User: The target is a bacterial 4a-hydroxytetrahydrobiopterin dehydratase: MEVIPIEQLENYLADMKHWFIEGSSITKNYVFPNFKDAISFVNKIADLAEKENHHPDIKIFNYRNVTISLSTHSAGGVTEKDINFAKSVDSLY
The starting design is a 63-residue minibinder: QYNYYYRLQAYYYRQYYENDGNEEIVYEFLRKVQQLLEQGELTEEDERILRLAQRYFRRNFLA

Backbone model:
């Protein structure tokens, strides 16, 4: 599984609204009406992560924000696996 | 190792949400980018990154 070169990654993200390049990862922030909805979203991502055996970094802050960061650690950057996972997360939102 | 301007973009992205979607943070970033582009001392790659960031912020955070 190969790291996506930066210019190709930018092309992927052109069609993935609110995702951005951060270090060796891609990151997106989701906003919810309340804390329970934010937690519910995190639990859905957890189910997806276990199913795909691919685990994002997840942060909840300011009670209703959920930040998701994705990379493939064994590859040292963003791969197609991360892109596909990100699209699946967007489908859960 | 990734370009300073990607880090600057990421900083303002996070500040936006940490300040509860404050659009003034977007305008502050856009003003800073415009000033850098007008100085004319950027490499071609840095200029490309900053122009992409302008498009990204306008598209994603402004009406």
């Amino acid at each position: 599984m190969e790291v996506i070169p930066i210019e190709q990654l930018e092309n992927y993200l052109a069609d993935m609204k609110h995702w951005f390049i951060e270090g060796s990862s891609i990151t997106k922030n989701y906003v919810f009406p309340n804390f329970k909805d934010a937690i519910s979203f995190v639990n859905k991502i957890a189910d997806l992560a276990e199913k795909e055996n691919h685990h994002p970094d997840i942060k909840i802050f300011n009670y209703r924000n959920v930040t998701i960061s994705l990379s493939t650690h064994s590859a040292g950057g963003v791969t197609e696996k991360d892109i596909n996972f990100a699209k699946s997360v967007d489908s859960l939102y | 190792q990734y370009n300073y301007y990607y880090r600057l973009q990421a900083y303002y992205y996070r500040q936006y949400y940490e300040n509860d979607g404050n659009e003034e943070i977007v305008y502050e970033f856009l003003r800073k980018v415009q000033q850098l582009l007008e100085q004319g001392e950027l490499t071609e790659e840095d200029e490309r990154i900053l122009r992409l960031a302008q498009r990204y912020f306008r598209r994603n955070f402004l009406a």
How does it sit?

Expert: All structures and outcomes here are computed predictions, not measurements. The binder's first helix lies across the target's strands, around F20, E22, N29 and F61, and the following loop reaches target R64. Its third helix runs from target E10 to the loop carrying H18 and W19.

User: Binder Y13 hydrogen-bonds to the backbone of target H18 and N29, and Y56 to that of H18 and W19. Binder E18 rests on target F61, and binder F61 on target H18. True or false: Y13F, E18V, Y56W and F61V together are predicted to favor binding.

Expert: False; they are predicted to disfavor it strongly, and the variant cannot be placed reliably. Losing both tyrosine hydroxyls may remove polar anchors, but no substitution can be singled out.

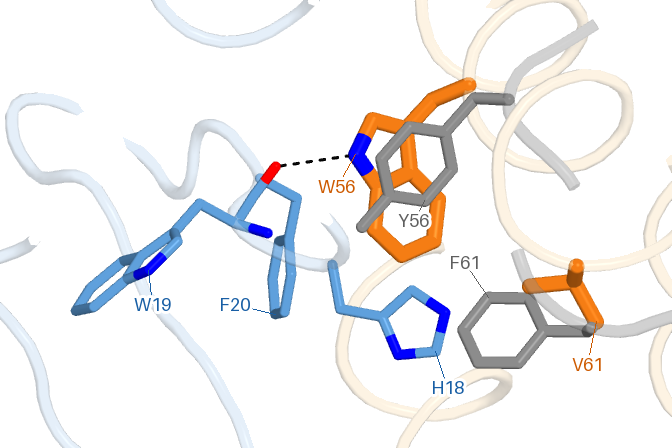
Y56W and F61V near target H18, W19 and F20, with old side chains gray, new ones orange and target residues blue. These views use one predicted model apiece and draw its polar contacts as dashes; some don't hold up in repeat predictions, and the text doesn't count them.

User: Binder Y2 grazes target G23, Y17 leans on target N29 and V31, E18 meets target F61, and N60 bonds to target H18's backbone. Is Y2H, Y17F, E18D and N60R a predicted gain, loss or neutral?

Expert: A large predicted loss, with an uncertain pose. Arginine may be too long to replace asparagine's backbone bond, though that is conjecture.

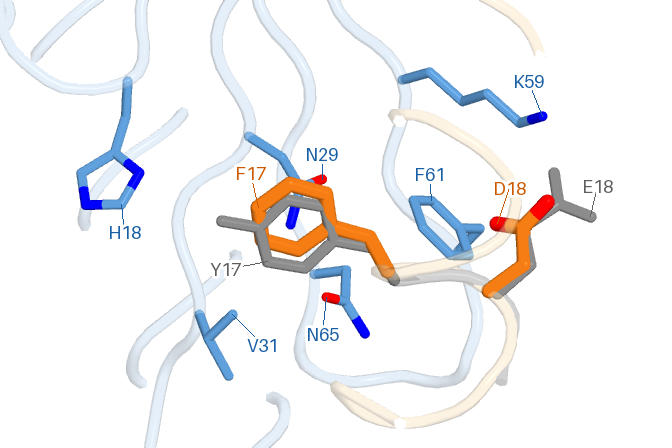
Y17F and E18D, overlaid on the earlier pose, near target N29, V31 and F61.

User: Binder R14 forms a salt bridge with target E22, while Y2, Y13 and Y17 touch the target as before. Any predicted benefit from Y2E, Y13A, R14A and Y17M?

Expert: None; it is a major predicted liability. No dependable pose emerges, plausibly because the first helix gives up aromatic surface and a positive charge together.

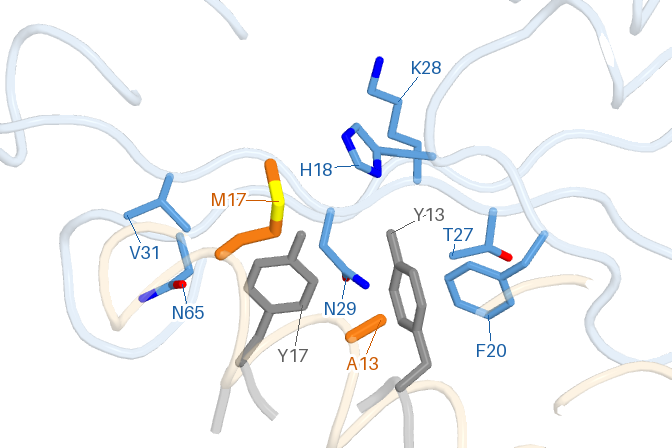
Y13A and Y17M near target F20, N29 and V31.

User: Binder L52 lies against target E10, and N60 holds target H18. Are L52A and N60S expected to enhance or reduce affinity?

Expert: Expected to reduce it. The placement is doubtful, but both shorter side chains might fail to reach their partners.

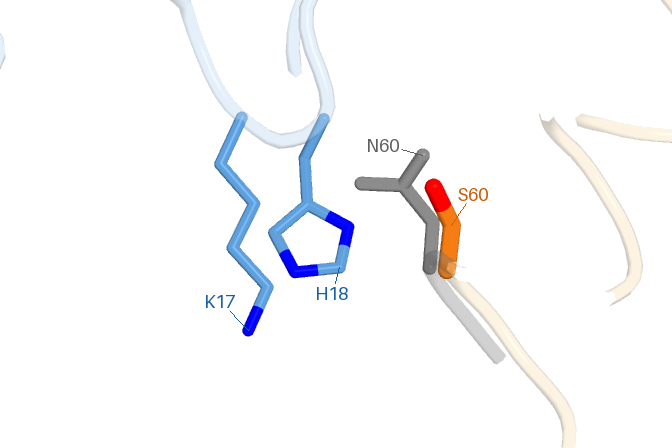
N60S beside target K17 and H18.

User: Binder R14 pairs with target E22, and Y17 covers target N29 and V31. True or false: R14S with Y17Q should favor binding.

Expert: False; predicted binding falls sharply, with no trustworthy pose. This suggests that the charge, the ring or both help seat the first helix.

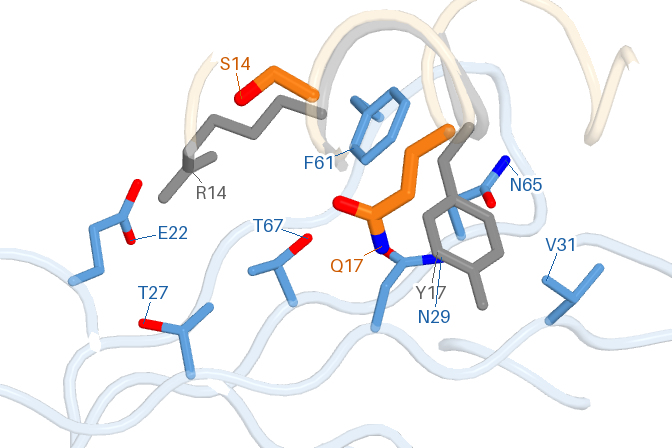
R14S and Y17Q, overlaid on the earlier pose, near target E22, N29 and V31.

User: Binder R48 forms a salt bridge with target E10, and R59 bonds to target A14's backbone. How would you label R48N with R59Y: gain, loss or neutral?

Expert: A predicted loss. Binder N48 has no lasting partner, and Y59 rests against target K17. That contact, and new packing of binder Y6 on target E10, apparently cannot replace the arginines' polar bonds.

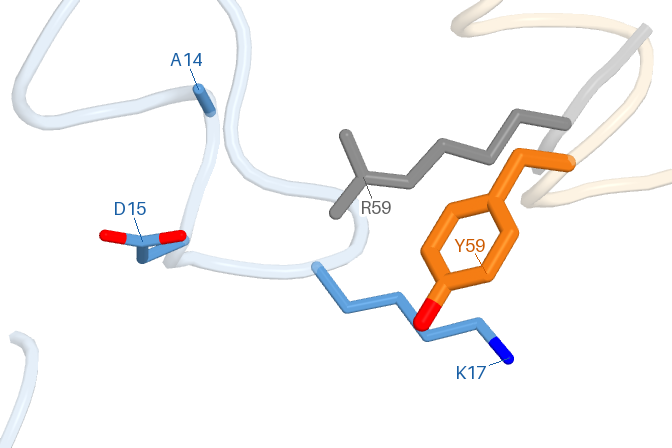
R59Y near target A14, D15 and K17.

User: Binder E18 touches target F61, and R48 pairs with target E10. Does binding stand to benefit from E18F with R48K?

Expert: No, predicted binding suffers. Binder F18 meets target F61 and N62, but K48 only brushes target E7. Binder Y6 also loses its hydrogen bond to target E10, so weaker anchoring there may be the cost.

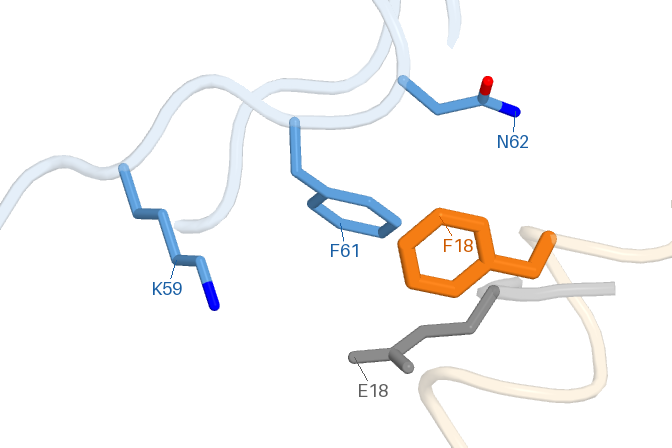
E18F near target K59, F61 and N62.

User: What about R48K with Y2E, replacing the bridge-forming arginine at target E10 and the tyrosine skimming target G23? Enhancing or reducing?

Expert: Expected to reduce affinity. Binder K48 pairs with target E7 instead, and binder E2 approaches target E22. Repulsion between those acids, or the lost bridge, could explain it.

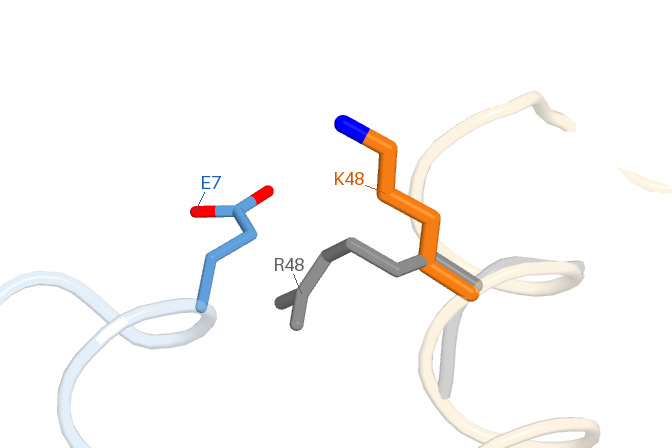
R48K beside target E7, with the old binder overlaid on the new pose.

User: Binder D20 forms a salt bridge with target R64, and A53 has no regular partner. True or false: D20E with A53G is predicted to favor binding.

Expert: True, and this becomes the working design. Binder E20 keeps the bridge and adds a hydrogen bond to target N62, probably through its longer reach. G53 stays out of contact, but may still contribute. Binder Y56 now bonds to the backbone of target E10 and A14, while Y13 loses its backbone bonds.

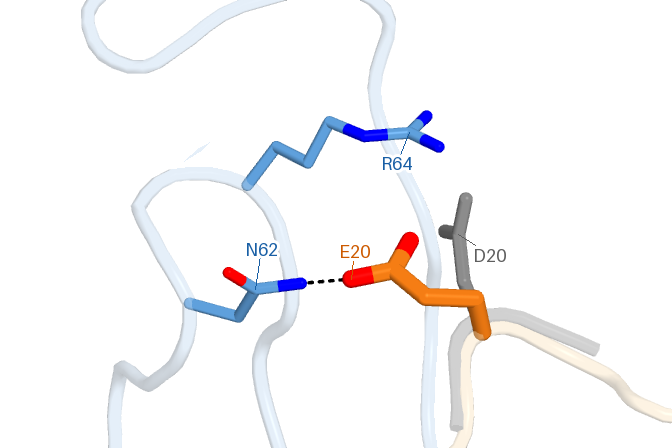
D20E with target N62 and R64.

User: Binder A10 now nestles against target F20 and E22, and binder F61 against target H18. Gain, loss or neutral for A10R with F61Y?

Expert: A large predicted loss. Binder R10 pairs with target E22, but the pose shifts: Y61 only grazes target F20, and binder Y6 loses target I6 and its bond to E10. Arginine may be too bulky for this spot.

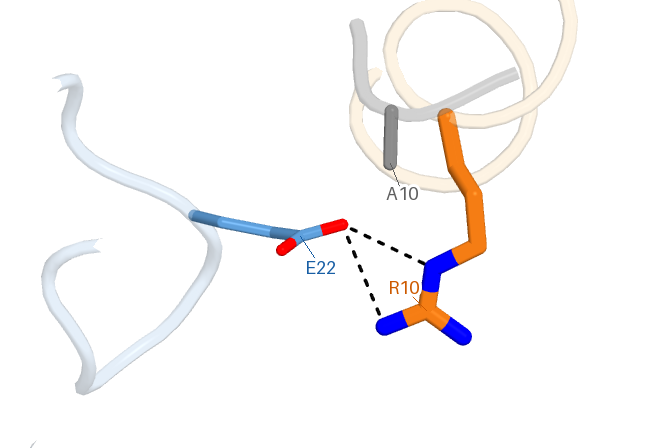
A10R beside target E22, with the old binder overlaid on the new pose.

User: Binder Y56 bonds to the backbone of target E10 and A14, and binder F61 touches target H18. Any predicted benefit from Y56I with F61Y?

Expert: None; predicted binding drops steeply. Binder Y61 still meets target H18, but I56 loses touch and N60 loses its backbone bond. Isoleucine's side chain cannot hydrogen-bond, a likely handicap here.

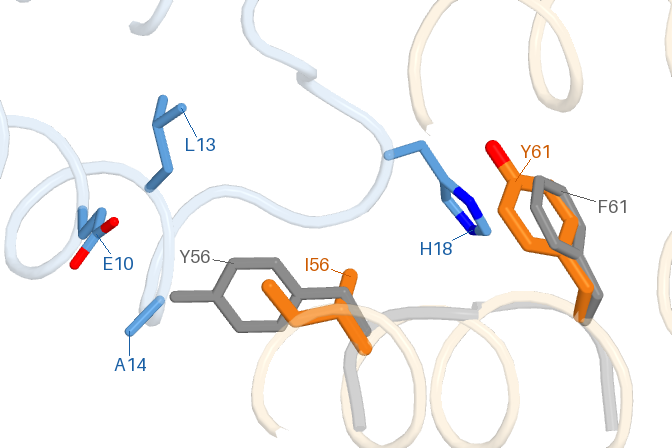
Y56I and F61Y near target E10, L13, A14 and H18.

User: Binder L52 rests on target E10, and Y56 lies against target L13 and A14. Should L52F with Y56R raise or lower affinity?

Expert: It is expected to raise it greatly, and becomes the working design. Binder F52 stays on target E10, while R56 bonds to the backbone of target L13, M16 and W19. Arginine's guanidinium can donate to several carbonyls at once, which probably suits this loop, though the larger F52 may share the credit.

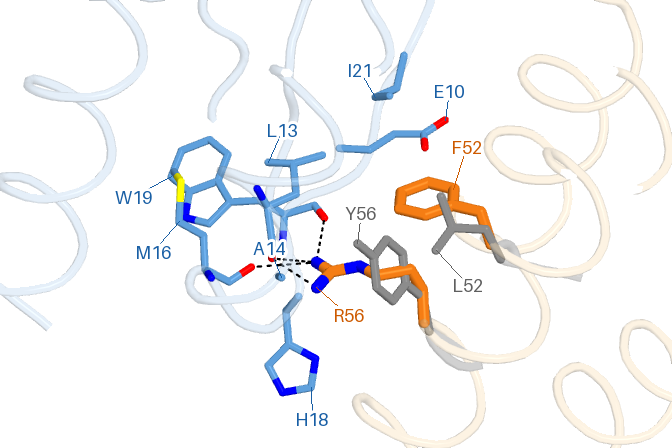
Y56R and L52F near target E10, L13, M16 and W19.

User: Binder R14 pairs with target E22, F52 covers target E10, R56 grips the loop backbone, and N60 holds target H18. True or false: R14T, F52Y, R56E and N60Q should favor binding.

Expert: False; predicted binding is much weaker. Binder Y52 keeps its contact and Q60 adds a bond to target H18, but T14 and E56 disengage. A carboxylate is probably a poor match for backbone carbonyls, and the salt bridge is gone too.

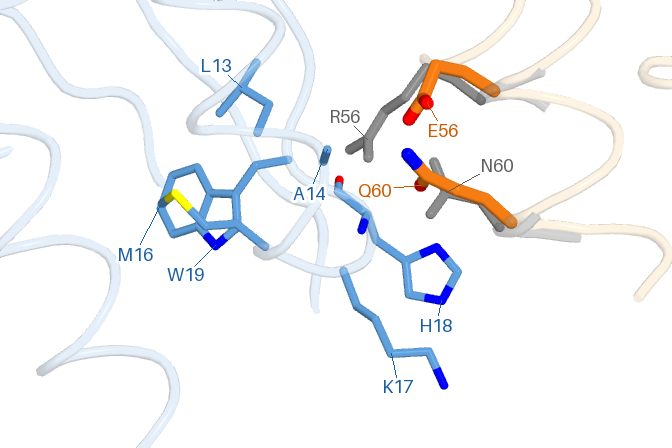
R56E and N60Q near target L13, M16, H18 and W19.

User: With binder R56 bonded to that backbone and binder F61 on target H18, is R56I with F61L a gain, loss or neutral?

Expert: A large predicted loss. Binder I56 only skims target L13 and A14, L61 scarcely reaches target H18, and N60 loses its backbone bond. Nonpolar contact seems insufficient at 56.

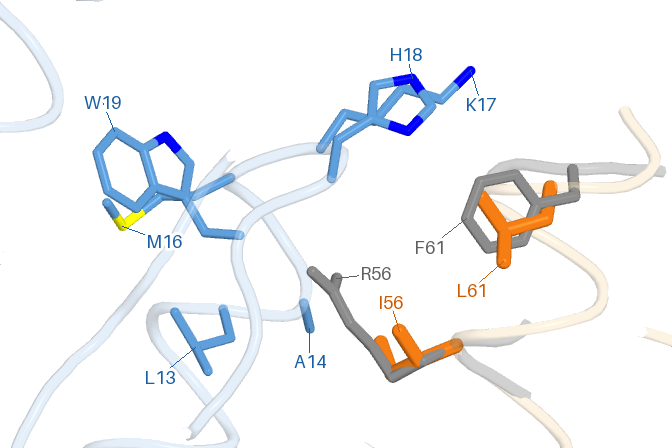
R56I and F61L near target L13, A14 and H18.

User: Binder N3 is unengaged, E20 bonds to target N62, F52 meets target E10, and R56 holds the loop. Any predicted benefit from N3S, E20D, F52L and R56Y?

Expert: None; it is a severe predicted liability. Binder D20 hardly reaches target N62 and R64, L52 stays on target E10, and Y56 returns to the backbone of target E10 and A14. Undoing the earlier substitutions probably forfeits their advantages.

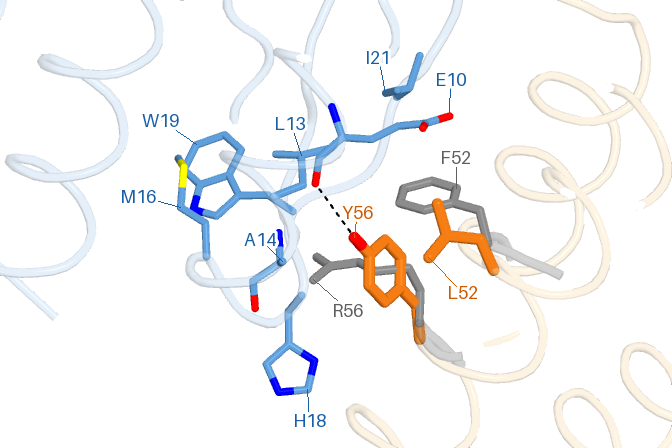
R56Y and F52L near target E10, L13, A14 and W19.

User: Binder E23, Y27, V33 and Q35, in the second helix, make no persistent target contact. Are E23L, Y27R, V33A and Q35R expected to enhance or reduce affinity?

Expert: Expected to enhance it, so all are carried forward. None engages the target; binder Y2 regains target G23, and R59 loses its bond to target A14. The contacts do not explain the gain.

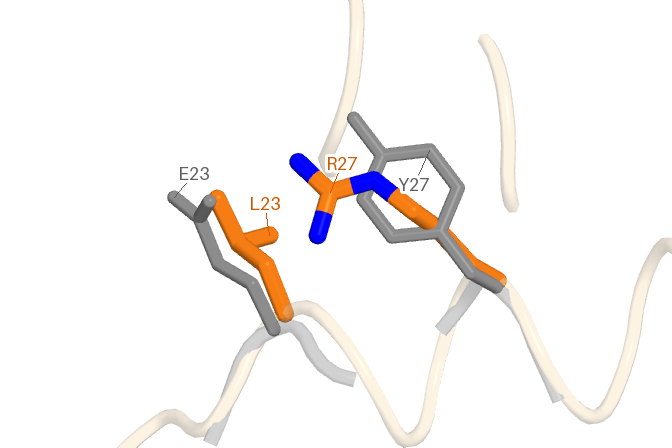
E23L and Y27R, with no target residue close enough to draw.

User: Binder A10 sits against target F20 and E22, E20 engages target N62 and R64, and I25 and L36 have no target partner. True or false: A10S, E20D, I25L and L36A should favor binding.

Expert: False; they are predicted to disfavor it. Binder S10 keeps alanine's contacts, and L25 and A36 remain uninvolved, but D20 falls short of firm bonds and F52 loses a contact with target I21. The shorter acid is a plausible cause.

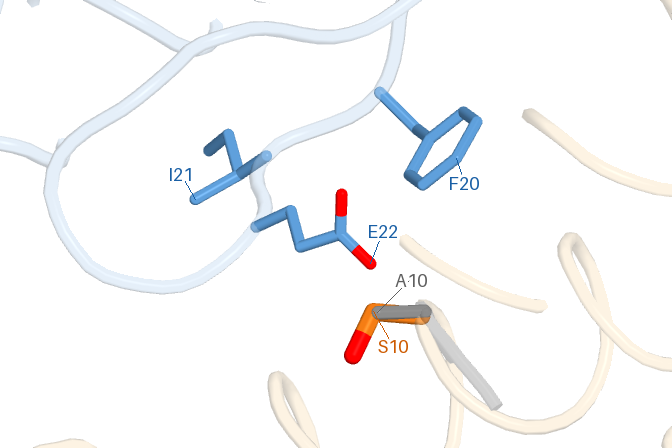
A10S near target F20, I21 and E22.

User: Binder N3 is free, R14 pairs with target E22, F52 spans target E10 and I21, and R56 binds the loop backbone. Gain, loss or neutral for N3S, R14N, F52A and R56Y?

Expert: A large predicted loss. Binder N14 hydrogen-bonds to target E22 and N29, and A52 loses contact. Binder Y56 bonds to the backbone of target L13, M16, H18 and W19, so such bonds alone are evidently not enough. The missing ring at 52 or the lost positive charges may matter.

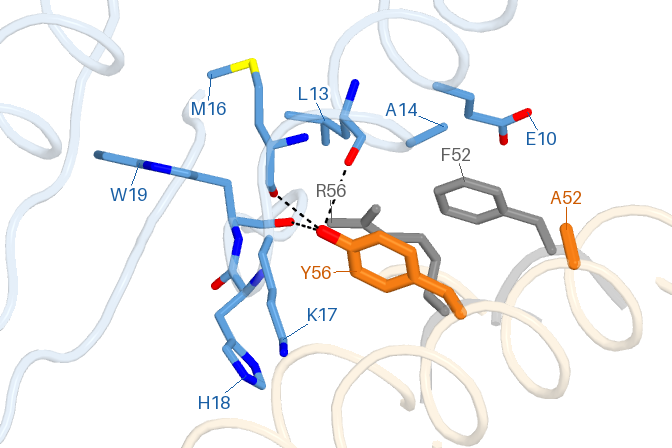
R56Y and F52A near target E10, L13, M16 and W19.

User: Which design is best overall, and what does this target want?

Expert: The best carries D20E, E23L, Y27R, V33A, Q35R, L52F, A53G and Y56R: QYNYYYRLQAYYYRQYYENEGNLEIVREFLRKAQRLLEQGELTEEDERILRFGQRRFRRNFLA
Its modelled interface is confident, and it is predicted to bind far better than the starting design.

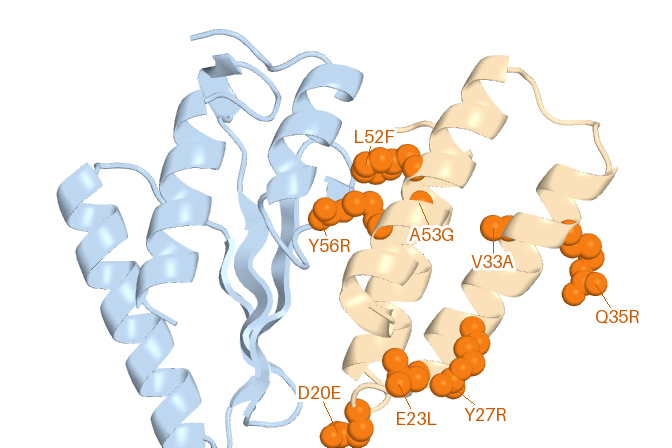
The final complex, with the target pale blue, the binder pale orange and substituted side chains as orange spheres.

Expert: Since substitutions come in groups, individual preferences are inferences. On the binder's third helix, the predictions favor arginine at 56 for the backbone of target L13, M16 and W19, phenylalanine at 52 over target E10 and I21, and arginine at 48 for target E7 and E10. Binder N60 and F61 hold target H18.

On the first helix, they favor aromatics at 6, 13 and 17 against target I21, F20 and N29 respectively, a small residue at 10, and arginine at 14 for target E22. In the following loop, glutamate at 20 reaches target N62 and R64 better than aspartate.

The predictions discourage isoleucine or an acid at binder 56, alanine at 52, bulk at 10, an acid near target E22, and giving up the arginines that face the target's glutamates.